# A minibinder for a Sphingomonadales DNA repair methyltransferase

An aspartate sits on a surface loop of the target, ringed by side chains from the starting binder. Beside it lie a phenylalanine and a pair of basic residues, and nearby a helix offers a patch of small side chains. The target is methylated-DNA--[protein]-cysteine S-methyltransferase from Sphingomonadales, possibly a single domain of it, and the binder is an 86-residue miniprotein. Nothing here is measured: every structure and outcome comes from a structure prediction model.

Target sequence: MCAVPATARIETPIGMIELVAVGDALTSVRIFPETGNEWAHRQNSALECAVDQMRAYFAGQRKFFDLPLESAASQEAHQMRCAIAAIPFGETATYGAVAQRVGTIPRAIGQACKINPFPIIIPCHRVISSSGREYYSAGAGPETKAWLIDFEAVHSHGIRTRLL

Starting binder: SAKIKINEYPYSVIVDGNGLIYVSDGRRILVVPEKMKLSEEEAEEIRRSMEKRLEEMKEKAPSLTEENVEEILKALDELLEKAKKQ

Co-folded model of the target and the binder:
């Protein structure tokens, strides 16, 4: 017997966010920069929890996520996911700093961010380049990343500190 | 340096000397960093979620003992009190 996917699309300031759950875990989050209508297909308690937390995040009322996620493919991938998750709301860390915490190289952190199936929840937008050139594989790319960083700075410190 | 480090895949617990608390059962990842500012309600939610996670993991991860859970929760309580005073 196979569990069937449940899907929701919700409207947010960065576009439509699609959340998918199978069984008792979230399996993907995708950001579509275009606007559209909200919808949901099939009821699923993990999906409902994820939608609630995601809405609270964009309302500025939640700074952390507590959600069941599909397991990483390996212990190394899990460790990188955890290191990224440890970057606090409203803070950033360089690829090098995150890599040092894991005991790996910056390119491995970059790849982990590129393939991250749970953007926002696993906050790869908080991992920044020391060279000034930014990368982001979700939403509208670097523009979405910049928005998320600024949003979190505003809700953490009350004003933009990097732009003022 | 970590004060507590348990790594029994998929279970992972780190209590860092700098005030980071990390708990994962491979699916859920709960992190309380030192610099987090929290309301009373947010701190209570984190406390409940962390305790529930640790109790569930204790059933499945032999390296996570009752003594370890007590130490982790004590460290969490101290961190959450600090986070509420921001």
């Amino acid at each position: 017997m196979c569990a069937v996917p449940a899907t929701a699309r919700i409207e947010t300031p960065i576009g439509m966010i699609e959340l998918v759950a199978v069984g008792d875990a979230l399996t993907s989050v995708r950001i579509f920069p275009e606007t559209g209508n909200e919808w949901a297909h099939r009821q699923n308690s993990a999906l409902e929890c994820a939608v609630d937390q995601m809405r609270a995040y964009f309302a500025g009322q939640r700074k952390f996520f507590d959600l069941p996620l599909e397991s990483a493919a390996s212990q190394e991938a899990h460790q990188m996911r955890c290191a990224i998750a440890a970057i606090p709301f409203g803070e950033t860390a360089t690829y090098g700093a995150v890599a040092q915490r894991v005991g790996t190289i910056p390119r491995a952190i970059g790849q982990a961010c590129k393939i991250n199936p749970f953007p926002i929840i696993i906050p790869c937008h908080r991992v920044i380049s020391s060279s000034g050139r930014e990368y982001y594989s979700a939403g509208a790319g670097p523009e979405t990343k910049a928005w998320l960083i600024d949003f979190e700075a505003v809700h953490s410190h009350g004003i933009r500190t990097r732009l003022l | 340096s970590a004060k507590i480090k348990i790594n029994e895949y998929p279970y992972s617990v780190i209590v860092d000397g700098n005030g980071l608390i990390y708990v994962s059962d491979g699916r859920r990842i709960l992190v309380v960093p030192e610099k987090m500012k929290l309301s009373e309600e947010e701190a209570e939610e984190i406390r409940r979620s962390m305790e529930k996670r640790l109790e569930e993991m204790k059933e499945k991860a032999p390296s996570l003992t009752e003594e370890n859970v007590e130490e982790i929760l004590k460290a969490l309580d101290e961190l959450l009190e600090k986070a509420k005073k921001q």

At each step, a script makes one or more swaps in the current lead, the best binder so far, and the variant is compared with that lead.

## The binder's strands and the loop after strand 4

Step 1 pairs p.Lys35Asn with p.Lys37Pro. Binder Lys35 only grazes target Glu91, while the backbone of binder Lys37 hydrogen-bonds to target Lys63. Predicted affinity goes up, and this variant becomes the current lead. Asn35 still just brushes Glu91, and Pro37 trades the hydrogen bond for contact with target Ile159. Proline may stiffen the loop, and shedding positive charge near target Lys63 may help, but the two swaps cannot be judged separately.

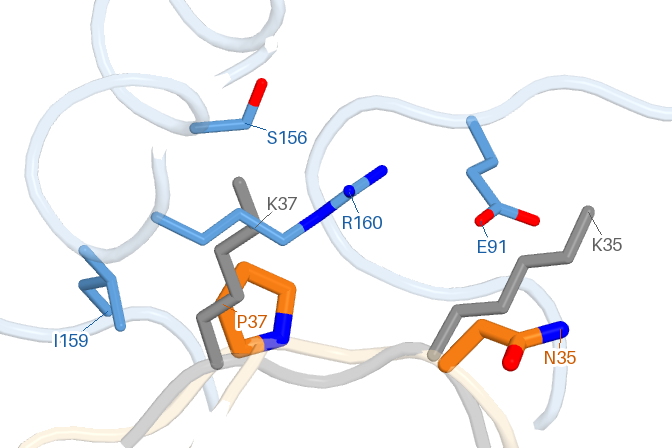
The swaps p.Lys37Pro and p.Lys35Asn near target Glu91, Ser156, Ile159 and Arg160, with old side chains gray, new ones orange and target residues blue. Only one of the repeated predictions is pictured each time, with dashes for its possible hydrogen bonds; the text counts only contacts that most of the models share.

Step 2 combines p.Ser24Asp and p.Glu45Asp. Binder Ser24, on strand 3, lightly touches target His78 and Cys82. Binder Glu45, on helix 1, forms a salt bridge with target Arg62 and rests against Phe64. The pair is predicted to worsen binding greatly and is dropped. The model cannot place this binder reliably, so there are no new contacts to read. A charge at position 24 may be poorly accommodated, or the shorter acid at 45 may fall short of the arginine.

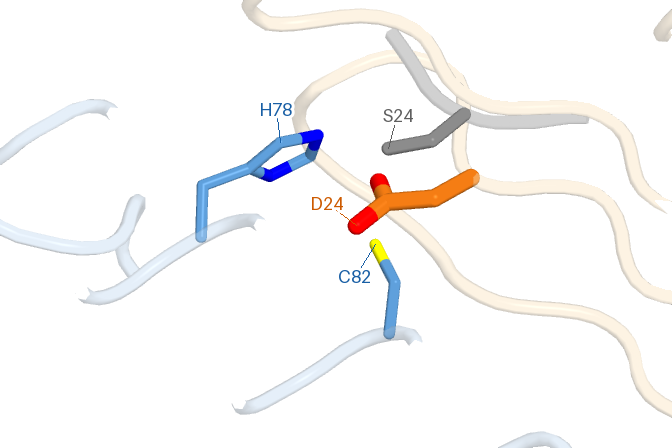
The swap p.Ser24Asp beside target His78 and Cys82.

Step 3 is p.Leu30Asn, on strand 4, where the binder's leucine lies against target Asp66, the aspartate introduced above. In the modelled complex the variant binds more favorably, and it becomes the current lead. Asn30 hydrogen-bonds to Asp66, and binder Tyr9 gains contact with target Ser74. Leucine covers a carboxylate without offering it a partner, whereas the similarly sized asparagine supplies a donor, which probably explains the gain.

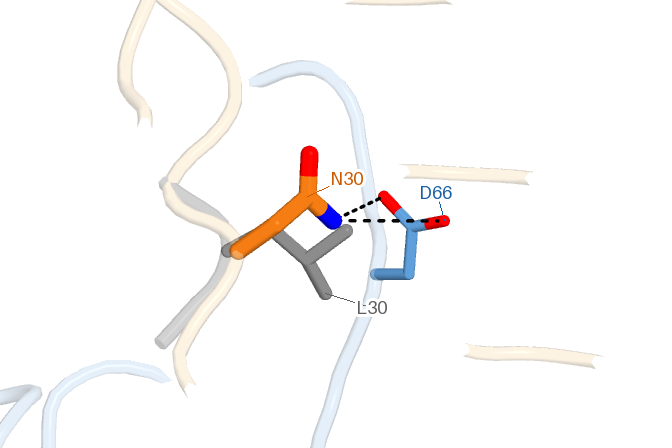
The swap p.Leu30Asn beside target Asp66.

## Helix 1 against target Phe64

Step 4 makes p.Glu42Ala, trimming a binder glutamate that leans on target Phe64. The computed change in binding is a large decrease, so the lead keeps Glu42. The variant has no dependable position on the target. Glutamate offers both methylene groups that can lie against a ring and a charge suited to this basic stretch of the target, and alanine presumably misses one or both roles.

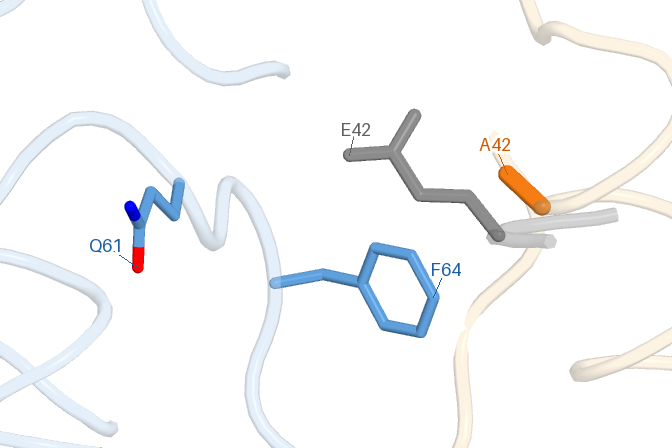
The swap p.Glu42Ala near target Gln61 and Phe64.

Step 5 joins p.Glu42Asp to p.Arg53Ala. Binder Glu42 touches target Phe64, and binder Arg53 forms a salt bridge with target Asp66. Their predicted effect is to reduce binding sharply, and neither is kept. Asp42 still reaches Phe64, but Ala53 makes no lasting contact. Binder Asn30 loses its hydrogen bond to Asp66, and binder Glu45 now sits close to that like charge. Removing the arginine plausibly unsettles the network around Asp66, though the shorter acid at 42 may share the blame.

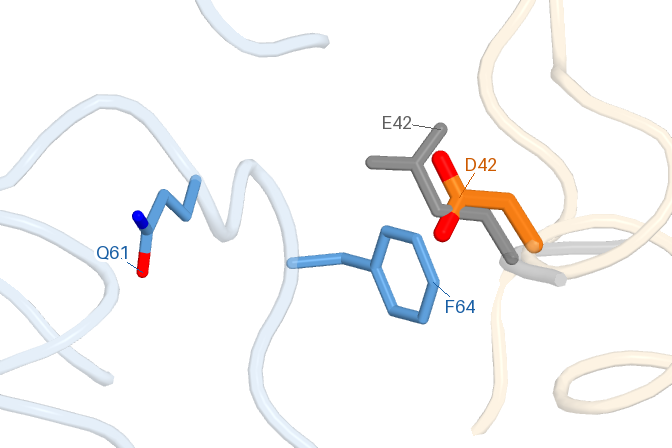
The swap p.Glu42Asp near target Gln61 and Phe64.

## The loop facing target Lys63, Pro88 and Glu91

Step 6 tries p.Glu34Val with p.Asn35His. Binder Glu34 skims target Pro88 and Glu91, and binder Asn35 has no persistent partner in the current lead. Predicted affinity drops steeply, and the lead stands. His35 rests against Glu91 and hydrogen-bonds to it, but Val34 holds no stable contact and binder Pro33 comes away from Pro88. The loop may have shifted unfavorably. A new hydrogen bond is no guarantee of a better interface overall.

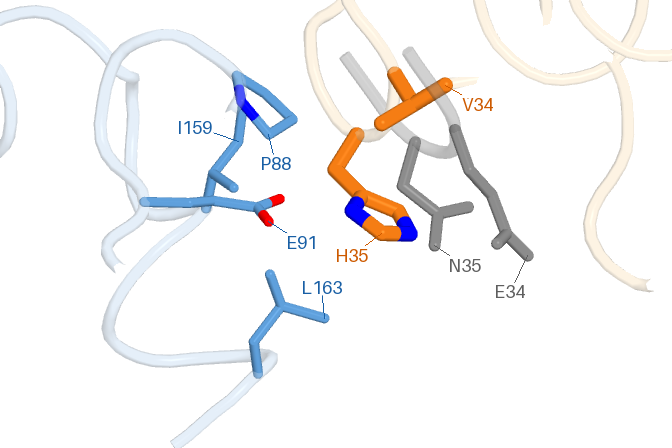
The swaps p.Asn35His and p.Glu34Val near target Pro88, Glu91, Ile159 and Leu163.

Step 7 brings p.Met36Asp and p.Pro37Asn. Binder Met36 lies along target Lys63, and binder Pro37 makes glancing contact with target His157. This combination is expected to weaken binding severely and is discarded. Neither new residue engages the target consistently, and binder Glu42 and Glu45 both lose Phe64. Replacing two nonpolar residues with polar ones may loosen the loop that positions helix 1.

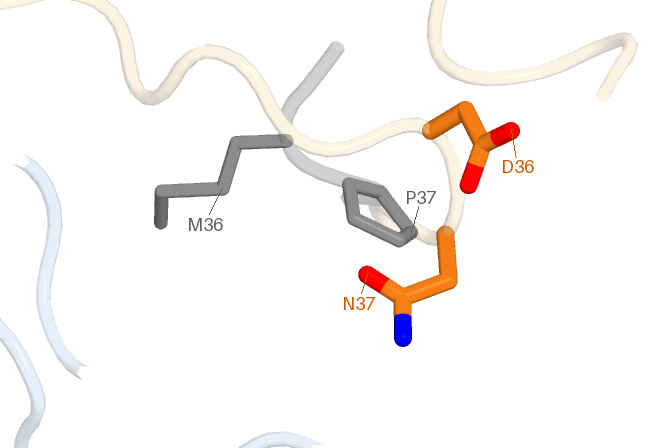
The swaps p.Met36Asp and p.Pro37Asn, with the old binder laid onto the new pose and no target residue close enough to draw.

## The strands and their flanking loops

Step 8 is p.Ser24Glu alone, at the binder serine that brushes target His78 and Cys82. In the simulated complex the variant binds far less favorably, so serine stays. The model finds no trustworthy arrangement of the two proteins. With the aspartate of step 2, this suggests that the space against the target's helix suits a small neutral residue, although size and charge remain entangled.

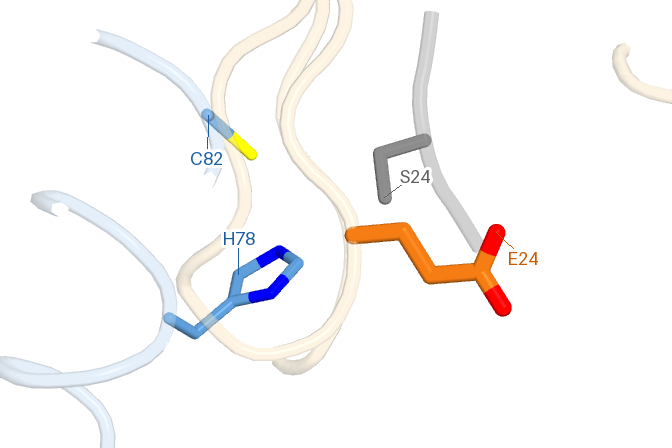
The swap p.Ser24Glu beside target His78 and Cys82, with the variant laid onto the earlier design's pose.

Step 9 couples p.Ile29Val with p.Met36Ile. Binder Ile29 nestles against target Arg81, Cys82 and Ala85, and binder Met36 against target Lys63. The prediction is a large decrease in binding, and both swaps are set aside. The binder's placement becomes uncertain. Valine is only one carbon smaller than isoleucine, but that could leave a gap against the helix; the branched residue at 36 could also contribute.

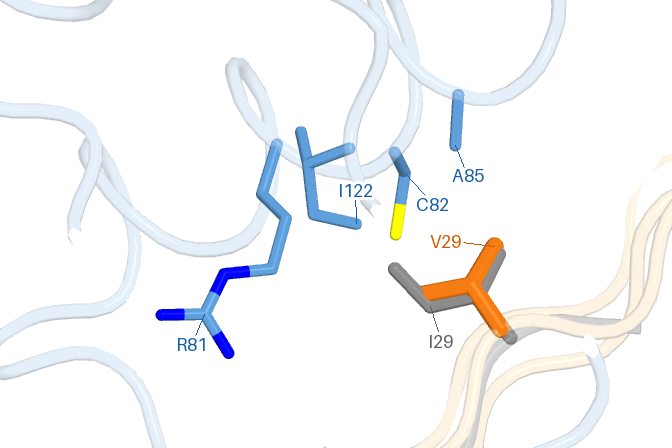
The swap p.Ile29Val among target Arg81, Cys82, Ala85 and Ile122.

Step 10 introduces p.Pro33Asn and p.Ser39Thr. Binder Pro33, on strand 4, sits against target Pro88, while binder Ser39 has no regular contact with the target. Together they improve predicted binding greatly, giving a new current lead. Asn33 keeps the Pro88 contact and Thr39 remains unengaged. The gains appear between them: binder Asn35 settles against target Glu91, and binder Pro37 against target Lys63 and Ser156. The intervening loop seems to seat better, perhaps because the backbone at 33 is freer, but neither swap is tested alone.

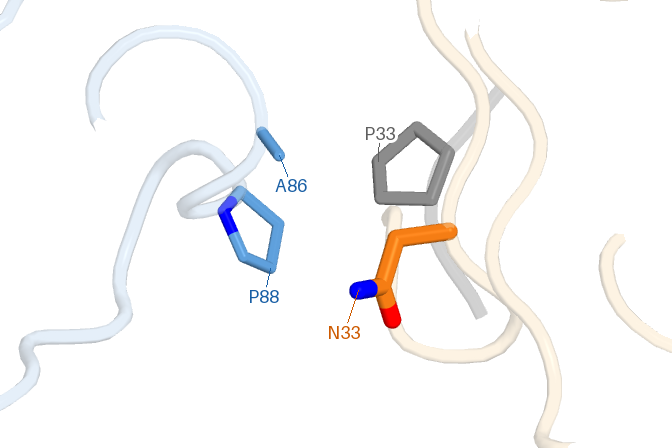
The swap p.Pro33Asn near target Ala86 and Pro88.

Step 11 makes p.Asp16Ser and p.Leu38Gln, both in binder loops. Asp16 only just reaches target Arg101, and Leu38 only just reaches target Phe64. Predicted affinity falls a long way, and the lead is unchanged. No convincing binding position emerges. Such faint contacts do not explain the result, though lost charge attraction or lost support for the binder's own fold is possible.

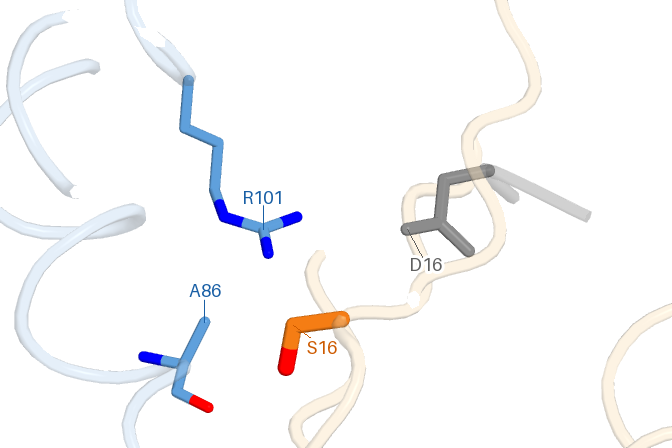
The swap p.Asp16Ser near target Ala86 and Arg101, with the variant laid onto the earlier design's pose.

## Along the target's loop from Asp66 to Ser74

Step 12 is p.Arg28Tyr. Binder Arg28 forms a salt bridge with target Asp66, hydrogen-bonds to its backbone, and lies across Leu67 and Pro68. The swap is expected to leave binding about where it is, and the lead retains arginine. Tyr28 covers the same target residues without the polar bonds. Binder Tyr9 gains contact with target His78, and the backbone of binder Pro37 gains a hydrogen bond to target Lys63. Covering this surface may matter as much as charge, or the gains elsewhere may compensate.

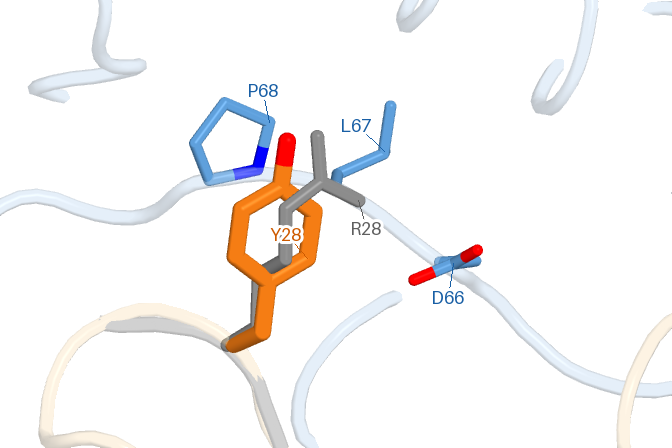
The swap p.Arg28Tyr against target Asp66, Leu67 and Pro68.

Step 13 combines p.Tyr9Asp and p.Met36Ile. Binder Tyr9 hydrogen-bonds to the backbone of target Ala72 and rests on Ser74 and Gln75, while binder Met36 now touches target Pro88. In the model this variant binds about as favorably as the current lead, which stays in place. Asp9 keeps only Gln75, and Ile36 touches both Lys63 and Pro88.

Other contacts are exchanged, apparently evenly. Binder Tyr11 and Ser12 gain hydrogen bonds to target Gln75 and Gln79, respectively, and binder Tyr22 reaches target Ala86. Binder Gly26 loses its bond to target Ser71, and binder Pro37 leaves Lys63 and Ser156. Tolerance of Ile36 here points toward Val29 as the trouble in step 9, although the surrounding sequence differs.

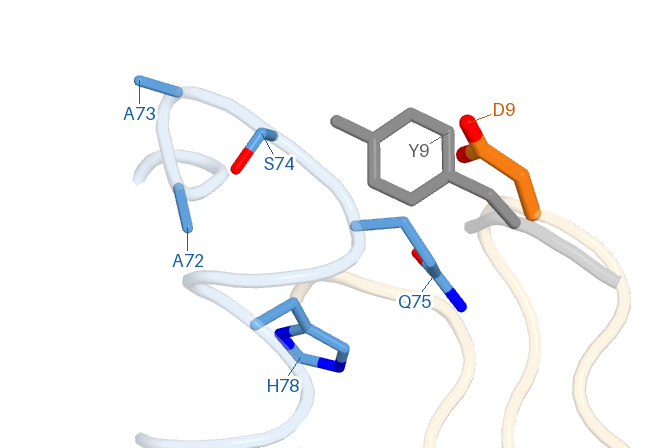
The swap p.Tyr9Asp near target Ala72, Ala73, Ser74, Gln75 and His78.

Step 14 pairs p.Leu20Trp with p.Arg27Tyr. Binder Leu20 touches target Ala86. Binder Arg27 holds target Asp24 through a salt bridge and a hydrogen bond to its backbone, and also pairs backbone to backbone with target Leu69. Computed binding shows a large decrease, and the pair is rejected. Trp20 touches Ala86 and target Arg101, while Tyr27 keeps only the Leu69 bond. Farther off, binder Asn35 leaves target Glu91 and binder Glu42 loses its bond to the backbone of target Lys63. The missing salt bridge is a likely cost, but tryptophan's bulk may also displace the binder.

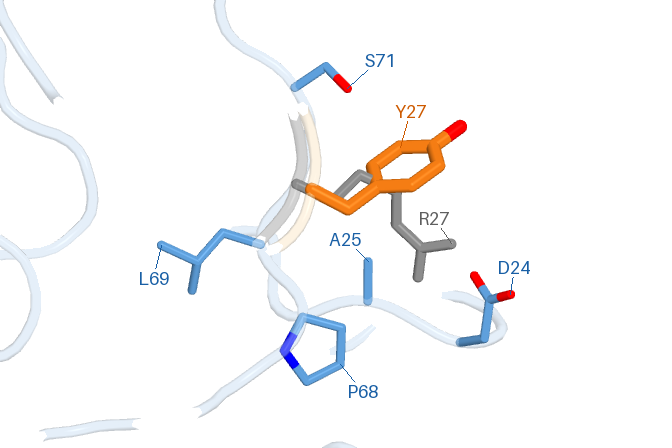
The swap p.Arg27Tyr near target Asp24, Ala25, Pro68, Leu69 and Ser71.

## Around target Phe64, Ala86 and Pro88

Step 15 is p.Met36Tyr, at the binder methionine resting on target Pro88. The swap reduces predicted binding, so methionine stays. Tyr36 still touches Pro88, but binder Glu42 loses its hydrogen bond to the backbone of target Lys63. The broad, rigid ring may nudge helix 1 aside where methionine or isoleucine can fit.

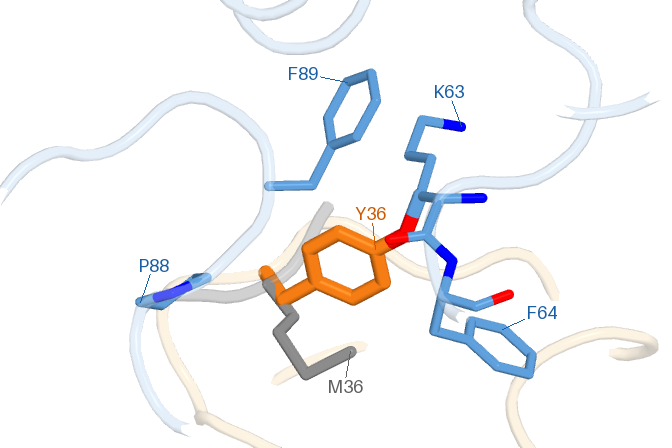
The swap p.Met36Tyr among target Lys63, Phe64, Pro88 and Phe89.

Step 16 makes p.Glu42Trp and p.Glu45Met. Both binder glutamates lie against target Phe64. Glu42 also engages target Lys63 through a salt bridge and a bond to its backbone, while Glu45 pairs with target Arg62 and sits near the like charge of Asp66. Predicted affinity is sharply down, and the glutamates remain. Trp42 keeps only Phe64, and Met45 merely grazes Arg62. Binder Asn35 and Pro37 lose target Glu91 and Ser156, respectively. Hydrophobic bulk apparently cannot replace side chains that both cover the ring and match the neighboring charges.

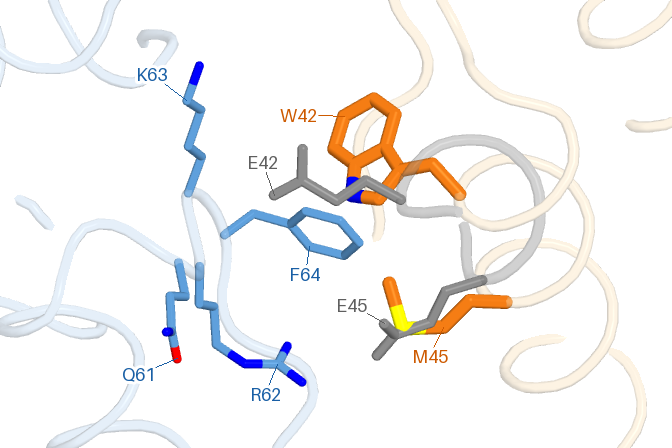
The swaps p.Glu42Trp and p.Glu45Met near target Gln61, Arg62, Lys63 and Phe64.

Step 17 tries p.Leu20Phe with p.Gly26Ser. Binder Leu20 contacts target Ala86, and the backbone of binder Gly26 hydrogen-bonds to target Ser71. This pair is predicted to worsen binding and is not carried forward. Phe20 keeps Ala86, but Ser26 only brushes Ser71 and target His78. Binder Tyr9 moves from target Ala72 and Ser74 to His78, which gains a hydrogen bond from the backbone of binder Pro10 and loses one from binder Ser24. Binder Tyr22 gains Ala86. The turn may need glycine's backbone freedom, although the larger residue at 20 could also drive the shift.

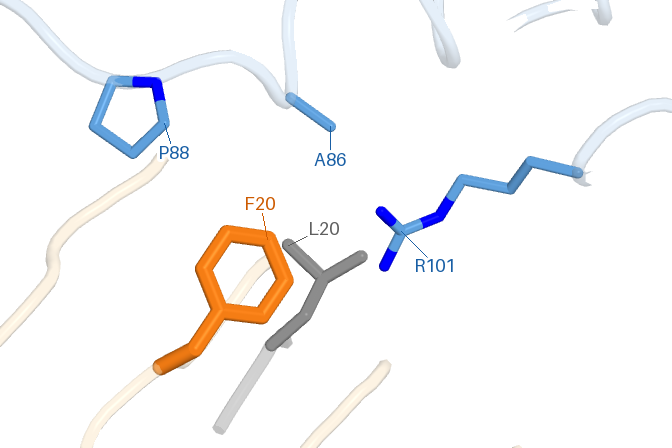
The swap p.Leu20Phe near target Ala86, Pro88 and Arg101.

## The whole interface

The best design overall is the lead from step 10, carrying p.Leu30Asn, p.Pro33Asn, p.Lys35Asn, p.Lys37Pro and p.Ser39Thr. It is predicted to bind far better than the starting binder, and the model is confident of its interface.

Final binder: SAKIKINEYPYSVIVDGNGLIYVSDGRRINVVNENMPLTEEEAEEIRRSMEKRLEEMKEKAPSLTEENVEEILKALDELLEKAKKQ

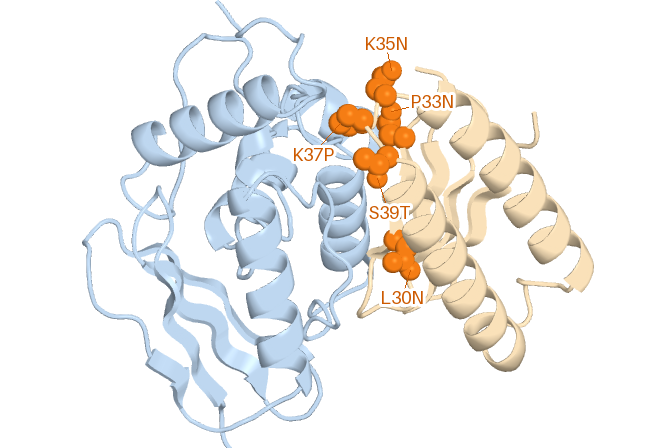
The whole final complex, with the target pale blue, the binder pale orange and the side chains that differ from the start as orange spheres.

## What this target wants from a binder

Around target Asp66, the predictions favor hydrogen-bond donors and positive charge, supplied by binder Asn30, Ser49 and Arg53. Binder Arg28 joins them, though tyrosine does about as well there. At target Arg62, Lys63 and Phe64, they favor glutamates at binder positions 42 and 45, with Ile46 also covering the ring. Every variant that shortens these acids or removes their charge fares much worse in the model.

Against the target helix from His78 to Ala86, the favored binder surface is a small neutral Ser24 beside Tyr22, Ile29, Val31 and Leu20. At the neighboring edge, the predictions support keeping Gly26 for target Ser71 and Arg27 for target Asp24, though each is changed only in a pair. Binder position 9 appears more forgiving. Near target Pro88, they favor Asn33, Asn35, Pro37 and Thr39 as a set, with a nonaromatic hydrophobic residue at 36.

The predictions argue most directly against glutamate at binder position 24, alanine at 42, tyrosine at 36 and leucine at 30, where it faces the target's aspartate. With less certainty, they also discourage shrinking Ile29, placing a large aromatic at 20, or making the loop at positions 36 to 38 more polar.